Substitutions in a nanobody designed against a UPF0033 domain protein

The target is a UPF0033 domain-containing protein, or possibly one domain of it, from unclassified Candidatus Rokubacteria. The site comprises two helices and an adjoining loop, with hydrophobic residues flanked by charged and polar ones. All structures and binding effects described here are computed, not measured.

Target sequence: MDSPHQVLDCRDELCPGPVIKVAKTLKTLGLNQVLEVHATDPGVVPDMEALAKQTGQQILEVVQEPDRTRILIRRLR

Starting nanobody: QVQLQESGGGLVQAGGSLRLSCAASGSISEDDAMGWYRQAPGKQREFVAISIFGVGLEAGSVKGRFTISRDNAKNTVYLQMNSLEPEDTAVYYCNVEIDDVKYWGQGTQVTVSA

Co-folded model of the target and the binder:
């Protein structure tokens, strides 16, 4: 799998904090670059899925780990 | 300075609808978050909905009933509230975040009677 261009730490943040950070960070990425998001709020996964759908980005992977969730998002637009 | 003016609150029966509006004065871009929070008596202020970068998201507790929308030309954000329940009773606050600074409105009361 492609290595992330940037890792964004959203652990211990609740909605809408991770959404704001991810939206701003995606604007700074180049097309086809990958953002890896680290989060602990379980609501972050549906939020990222909705963000990706509404903005035309691609969720590459969602990985549940014991102490965090990792979400990989590729900028397509 | 940014000033925020909420409107549209009031008293409504359970199952009813309200539409809140918040107009911002000053320069707001699509890149600036605009949203809604609410605070019931004795509770902490909680997130309701946000609009940023063309994304609209609602909190899980209101998803399917509340919908955020935004008119960037008018610097205005809206909250359509349907299927209201007594538990939605709260003061609703408009919020804008510009360069990591949060601006808040005075709040508008929404009261939902059984």

Numbering runs sequentially along each chain, without an antibody scheme. Initially, nanobody framework residues Y37 and F47 meet the target's loop, CDR2 lies across the helices, and D100 in CDR3 forms a salt bridge with target K24. Every substitution is in the nanobody, and each trial is compared with the parent sequence, the best design up to that point.

1. D31P+L57F changes a CDR1 aspartate that grazes target K27 and a CDR2 leucine resting on target V19, D47 and A50. The pair is predicted to be tolerated, and the parent sequence stays. P31 makes no stable contact, while F57 trades target A50 for L51. Nanobody D32 gains a salt bridge to target K27, perhaps offsetting packing lost elsewhere.

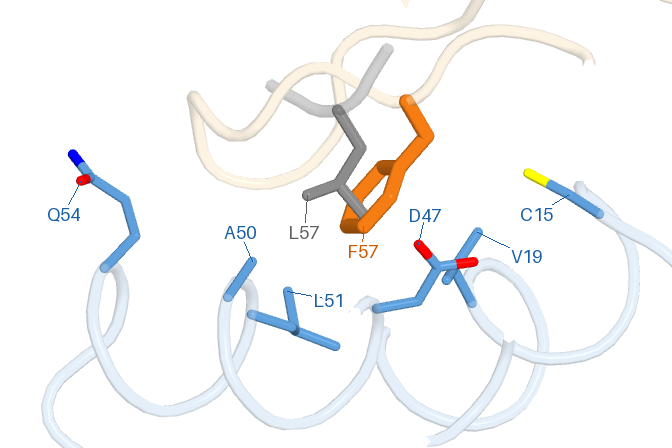
L57F near target V19, D47 and L51, with the old side chain gray, the new one orange and target residues blue. Each close-up shows one of several predicted models, with close polar atoms joined by dashes; a bond that most other predictions lack is treated as absent in the text.

2. G56N+L57E replaces the same leucine and a CDR2 glycine whose backbone hydrogen-bonds to target Q54. Expected affinity is about unchanged, so neither is kept. N56 preserves the backbone bond. E57 puts a negative charge beside target D47, a likely cost that a new salt bridge from nanobody D31 to target K27 may balance.

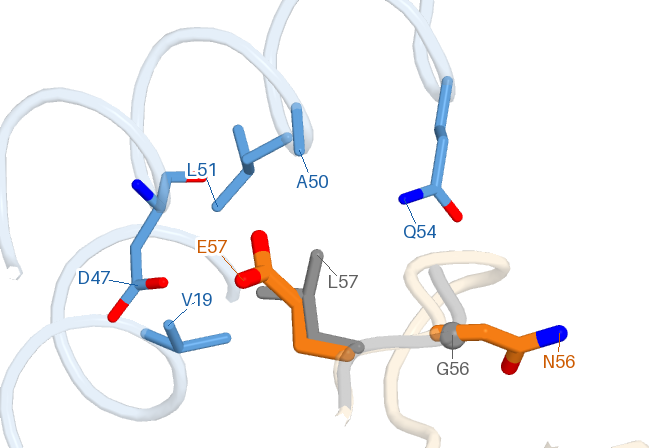
G56N+L57E near target D47 and Q54.

3. I50V+G56D shortens a CDR2 isoleucine touching target P16 and I20 and again replaces the glycine bonded to target Q54. This is predicted to be advantageous and becomes the parent sequence. Both positions keep their partners, and nanobody Y37 leaves target P16. The contacts do not explain the gain.

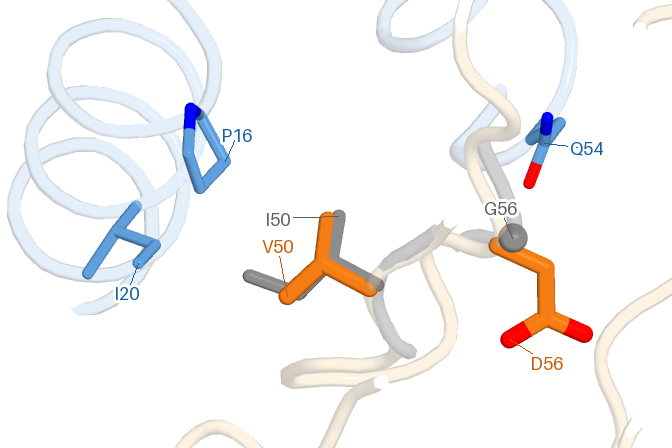
I50V+G56D with target P16, I20 and Q54.

4. F53H+L57A alters a CDR2 phenylalanine lying across target A23, K24 and K27, and the leucine on target V19 and D47. The variant is less likely to bind, by the model, and is dropped. H53 retains only target K27, and A57 only V19. Smaller side chains probably leave both patches less well covered.

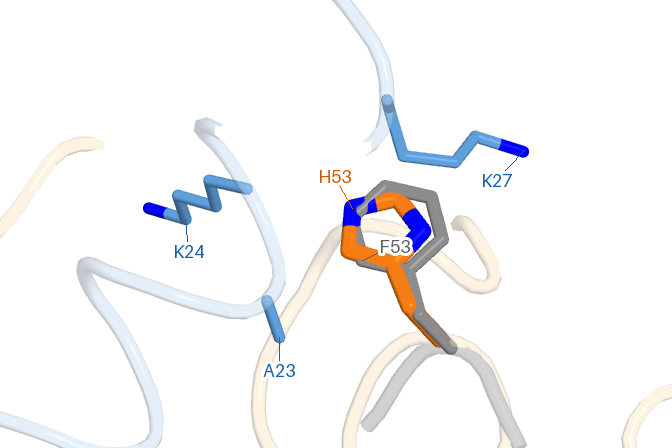
F53H beside target A23, K24 and K27.

5. I52T+F53L changes that phenylalanine and the neighboring isoleucine, which touches target I20 and K24. The pair is expected to enhance affinity and is carried forward. L53 keeps all three partners, T52 contacts only target I20, and nanobody V50 loses that residue. Leucine may fit the lysines' hydrocarbon stems better than a rigid ring does, but its effect is not isolated.

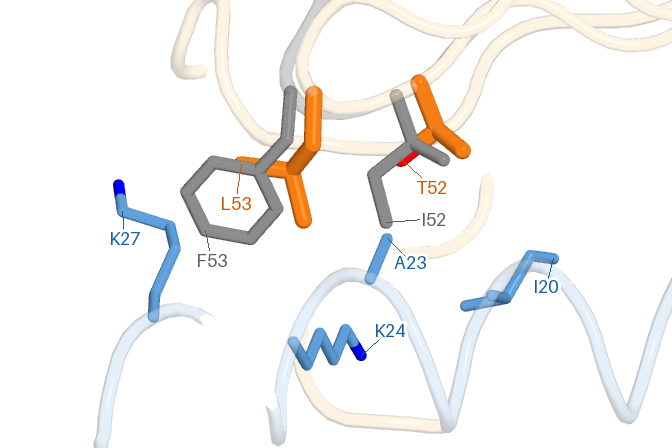
I52T+F53L against target I20, A23, K24 and K27.

6. V50A+D100T replaces the valine on target P16 and the CDR3 aspartate, which now only brushes target K24. The prediction is severely damaging, and the parent sequence stands. A50 still reaches the proline, but T100 has no lasting contact. Less hydrophobic bulk, the loss of an acid near a lysine, or both could be responsible.

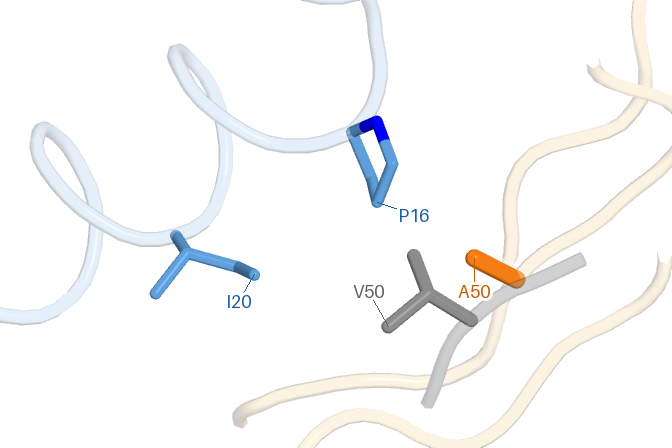
V50A near target P16 and I20.

7. D56T+L57I exchanges the aspartate bonded to target Q54 and the leucine against target V19 and D47. Both together are predicted to be tolerated, though neither is adopted. The contacts persist. Because position 56 bonds through its backbone, it can plausibly accept different side chains.

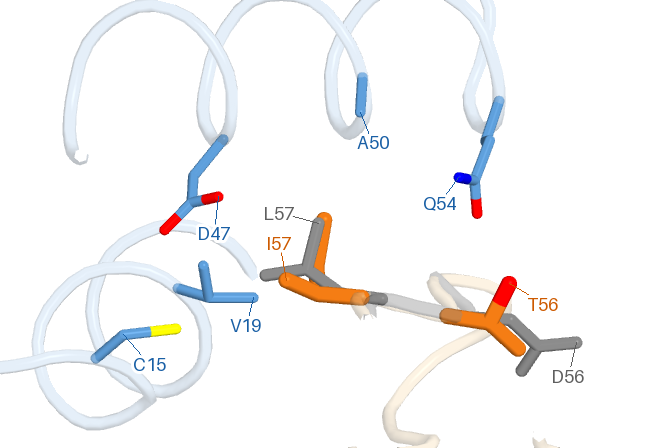
D56T+L57I with target V19, D47 and Q54.

8. A33V+T52I enlarges a CDR1 alanine and restores the CDR2 isoleucine, at two positions that touch target I20. By the model, this design is more likely to bind, and it becomes the parent sequence. V33 and I52 both contact target I20, I52 also reaches A23, and nanobody V50 regains I20. Together, the branched nonpolar side chains probably bury this exposed isoleucine more fully.

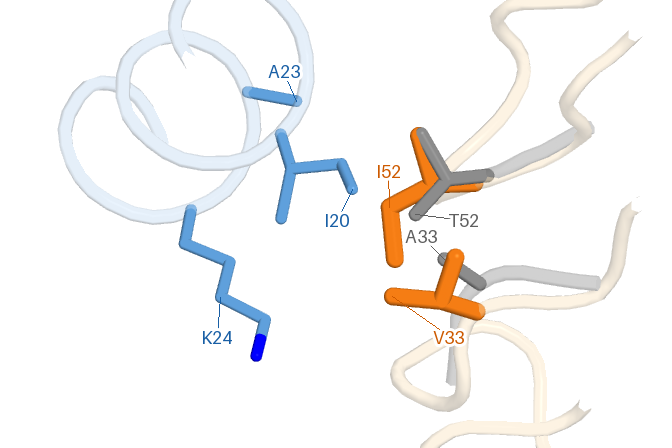
A33V+T52I around target I20 and A23.

9. V55G+L57F changes the CDR2 valine on target L51 and the leucine on target V19 and D47. Affinity is expected to fall sharply, so the pair is discarded. G55 merely skims target Q54, and although F57 reaches L51, nanobody L53 loses all three partners. Since L57F was tolerated in trial 1, suspicion falls on the glycine, which removes packing and may loosen the loop.

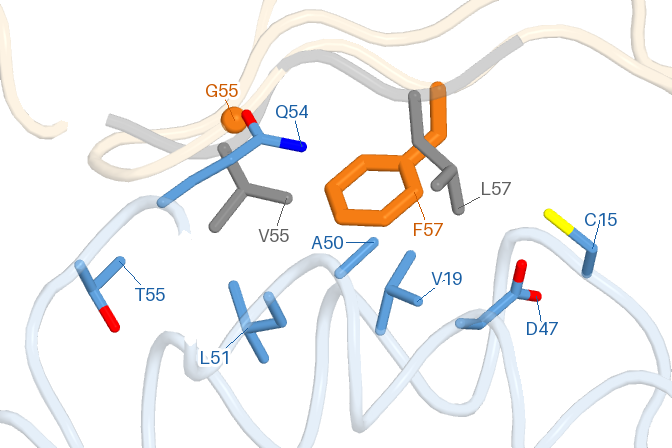
V55G+L57F near target V19, D47, L51 and Q54.

10. I52T+G54F replaces the isoleucine on target I20 and A23 and a CDR2 glycine in faint contact with target Q54 and T55. The combination is predicted to be highly damaging and is not kept. T52 scarcely reaches target I20, F54 lies against K27, and nanobody L53 loses A23 and K24. As T52 was part of the gain in trial 5, the new ring may be the larger problem, displacing its neighbor.

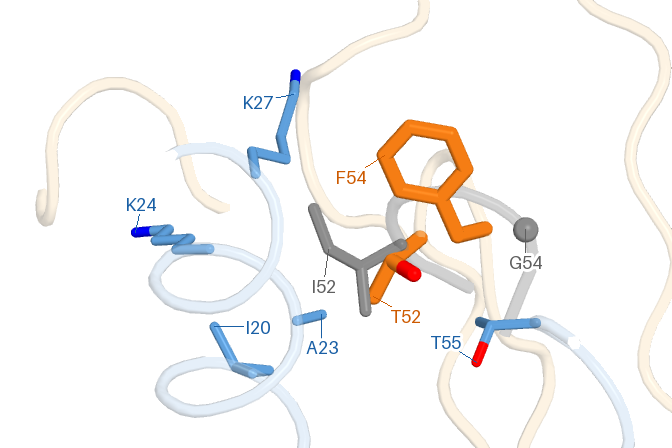
G54F+I52T near target I20, A23, K24 and K27.

11. D31E+L57I lengthens the aspartate now salt-bridged to target K27 and swaps the leucine on target V19 and D47 for its isomer. The model gives about the same likelihood of binding, leaving the parent sequence in place. E31 keeps the bridge and I57 the packing, as suits substitutions that conserve charge and hydrophobicity.

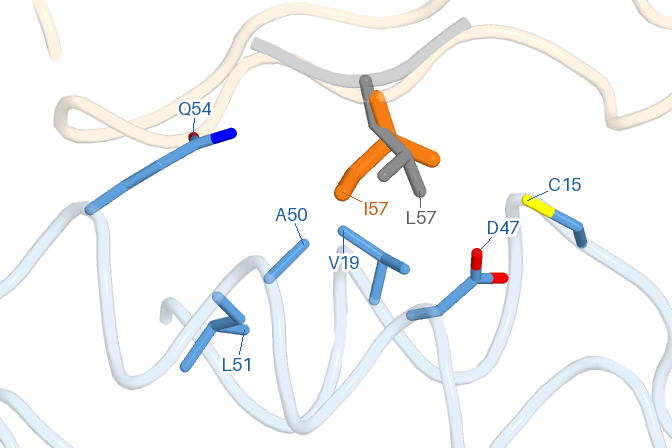
L57I beside target V19 and D47.

12. L53F+L57M replaces two leucines, one across target A23, K24 and K27, the other on target V19 and D47. These substitutions are expected to reduce affinity greatly and are set aside. Both new residues keep the same partners, so the contacts offer no explanation, although the result fits the preference for L53 suggested by trial 5.

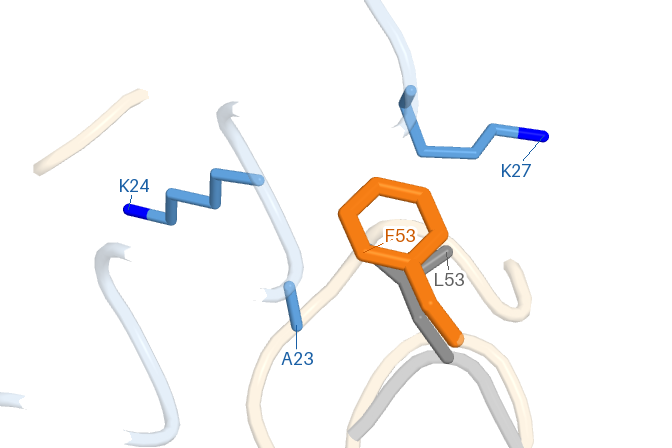
L53F against target A23, K24 and K27.

13. L53I+L57Y acts on the same two leucines, each on its target helix patch. It is predicted to be damaging, and the parent sequence remains. Y57 adds target C15 and P16 and a hydrogen bond to D47. However, I53 and nanobody I52 both lose target A23, and nanobody V50 loses P16. The new contacts may come at the expense of existing packing.

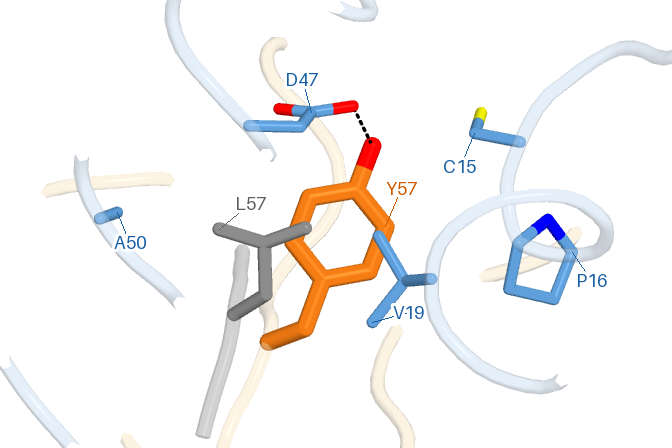
L57Y with target C15, P16, V19 and D47.

14. L53Y+G54T changes the leucine spanning target A23, K24 and K27 and the glycine at the edge of target Q54 and T55. Binding is less likely, by the model, and neither is retained. Contacts at both positions are essentially unchanged. A β-branched threonine might strain a turn suited to glycine, or the ring might fit poorly.

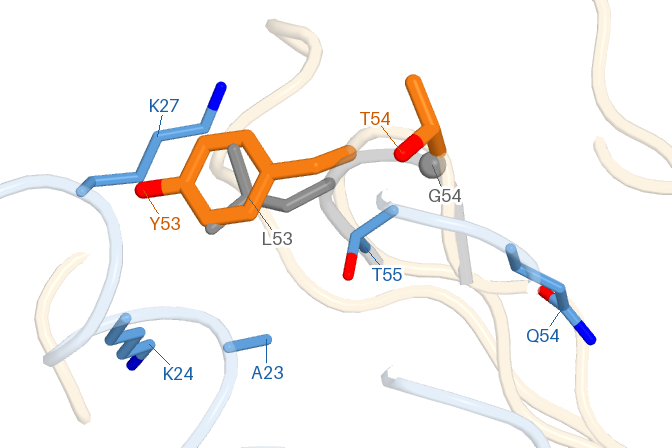
L53Y+G54T near target A23, K24, K27, Q54 and T55.

15. V33N+V55H makes two valines polar, one touching target I20 and the other L51. A large reduction in affinity is expected, so the parent sequence is kept. N33 stays on target I20, while H55 contacts A50, L51 and Q54 and hydrogen-bonds to the last. Nanobody D100 loses its salt bridge to target K24. That loss and the burial of polar groups against nonpolar surface could outweigh the added bond.

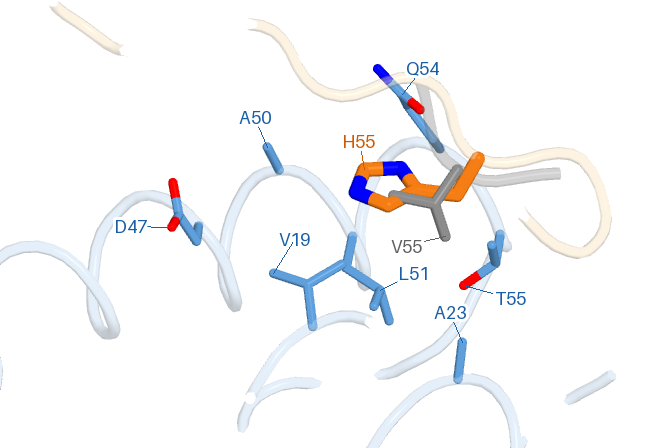
V55H beside target A50, L51 and Q54.

16. V33Y+G54T replaces the valine on target I20 and the glycine bordering target Q54 and T55. Predicted to be strongly damaging, the pair is rejected. Y33 still touches target I20 and T54 remains peripheral, but target K24 loses both its packing with nanobody L53 and its bridge to D100. The bulky tyrosine may disturb this cluster, though G54T could share the blame.

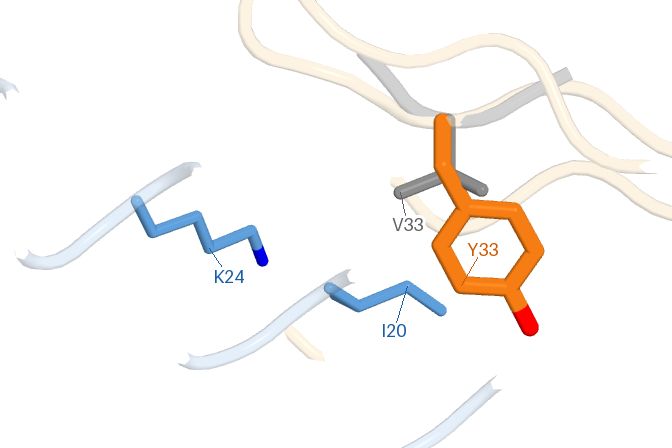
V33Y next to target I20 and K24.

The best design is that of trial 8, which differs from the start by A33V+I50V+F53L+G56D. It is predicted to be far more likely to bind than the starting nanobody, and its interface is modelled with confidence.

Final nanobody: QVQLQESGGGLVQAGGSLRLSCAASGSISEDDVMGWYRQAPGKQREFVAVSILGVDLEAGSVKGRFTISRDNAKNTVYLQMNSLEPEDTAVYYCNVEIDDVKYWGQGTQVTVSA

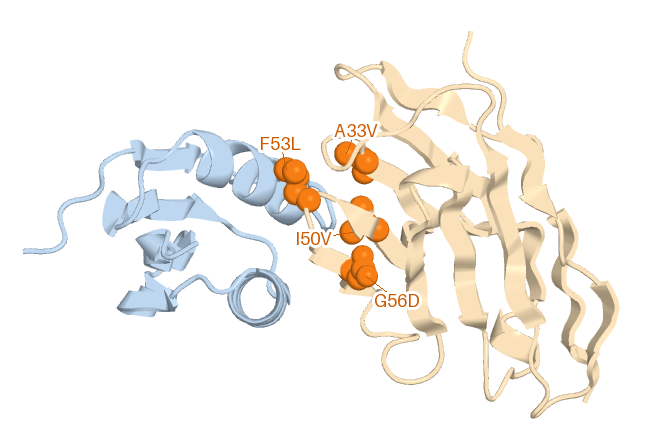
The final complex, with the target pale blue, the nanobody pale orange and side chains that differ from the start as orange spheres.

For this target, the predictions favor a compact hydrophobic center with acids at its edge. Nanobody V33, V50 and I52 surround target I20, framework F47 covers target C15 and P16, and V55 rests on target L51. Leucine at nanobody position 53 appears best suited to target A23, K24 and K27, while D31 and D100 pair with target K27 and K24, respectively. Nanobody position 56 bonds to target Q54 through its backbone and accepts several side chains. Position 57, over target V19 and D47, is also fairly permissive, with leucine or isoleucine a reasonable choice.

The predictions argue against replacing nanobody G54, putting polar or bulky residues at 33, changing V55 to glycine or histidine, or trimming V50 while removing the acid at 100. Because substitutions came in pairs, these assignments remain inferences. Extra contacts and hydrogen bonds are not favored when they accompany the loss of existing packing or salt bridges.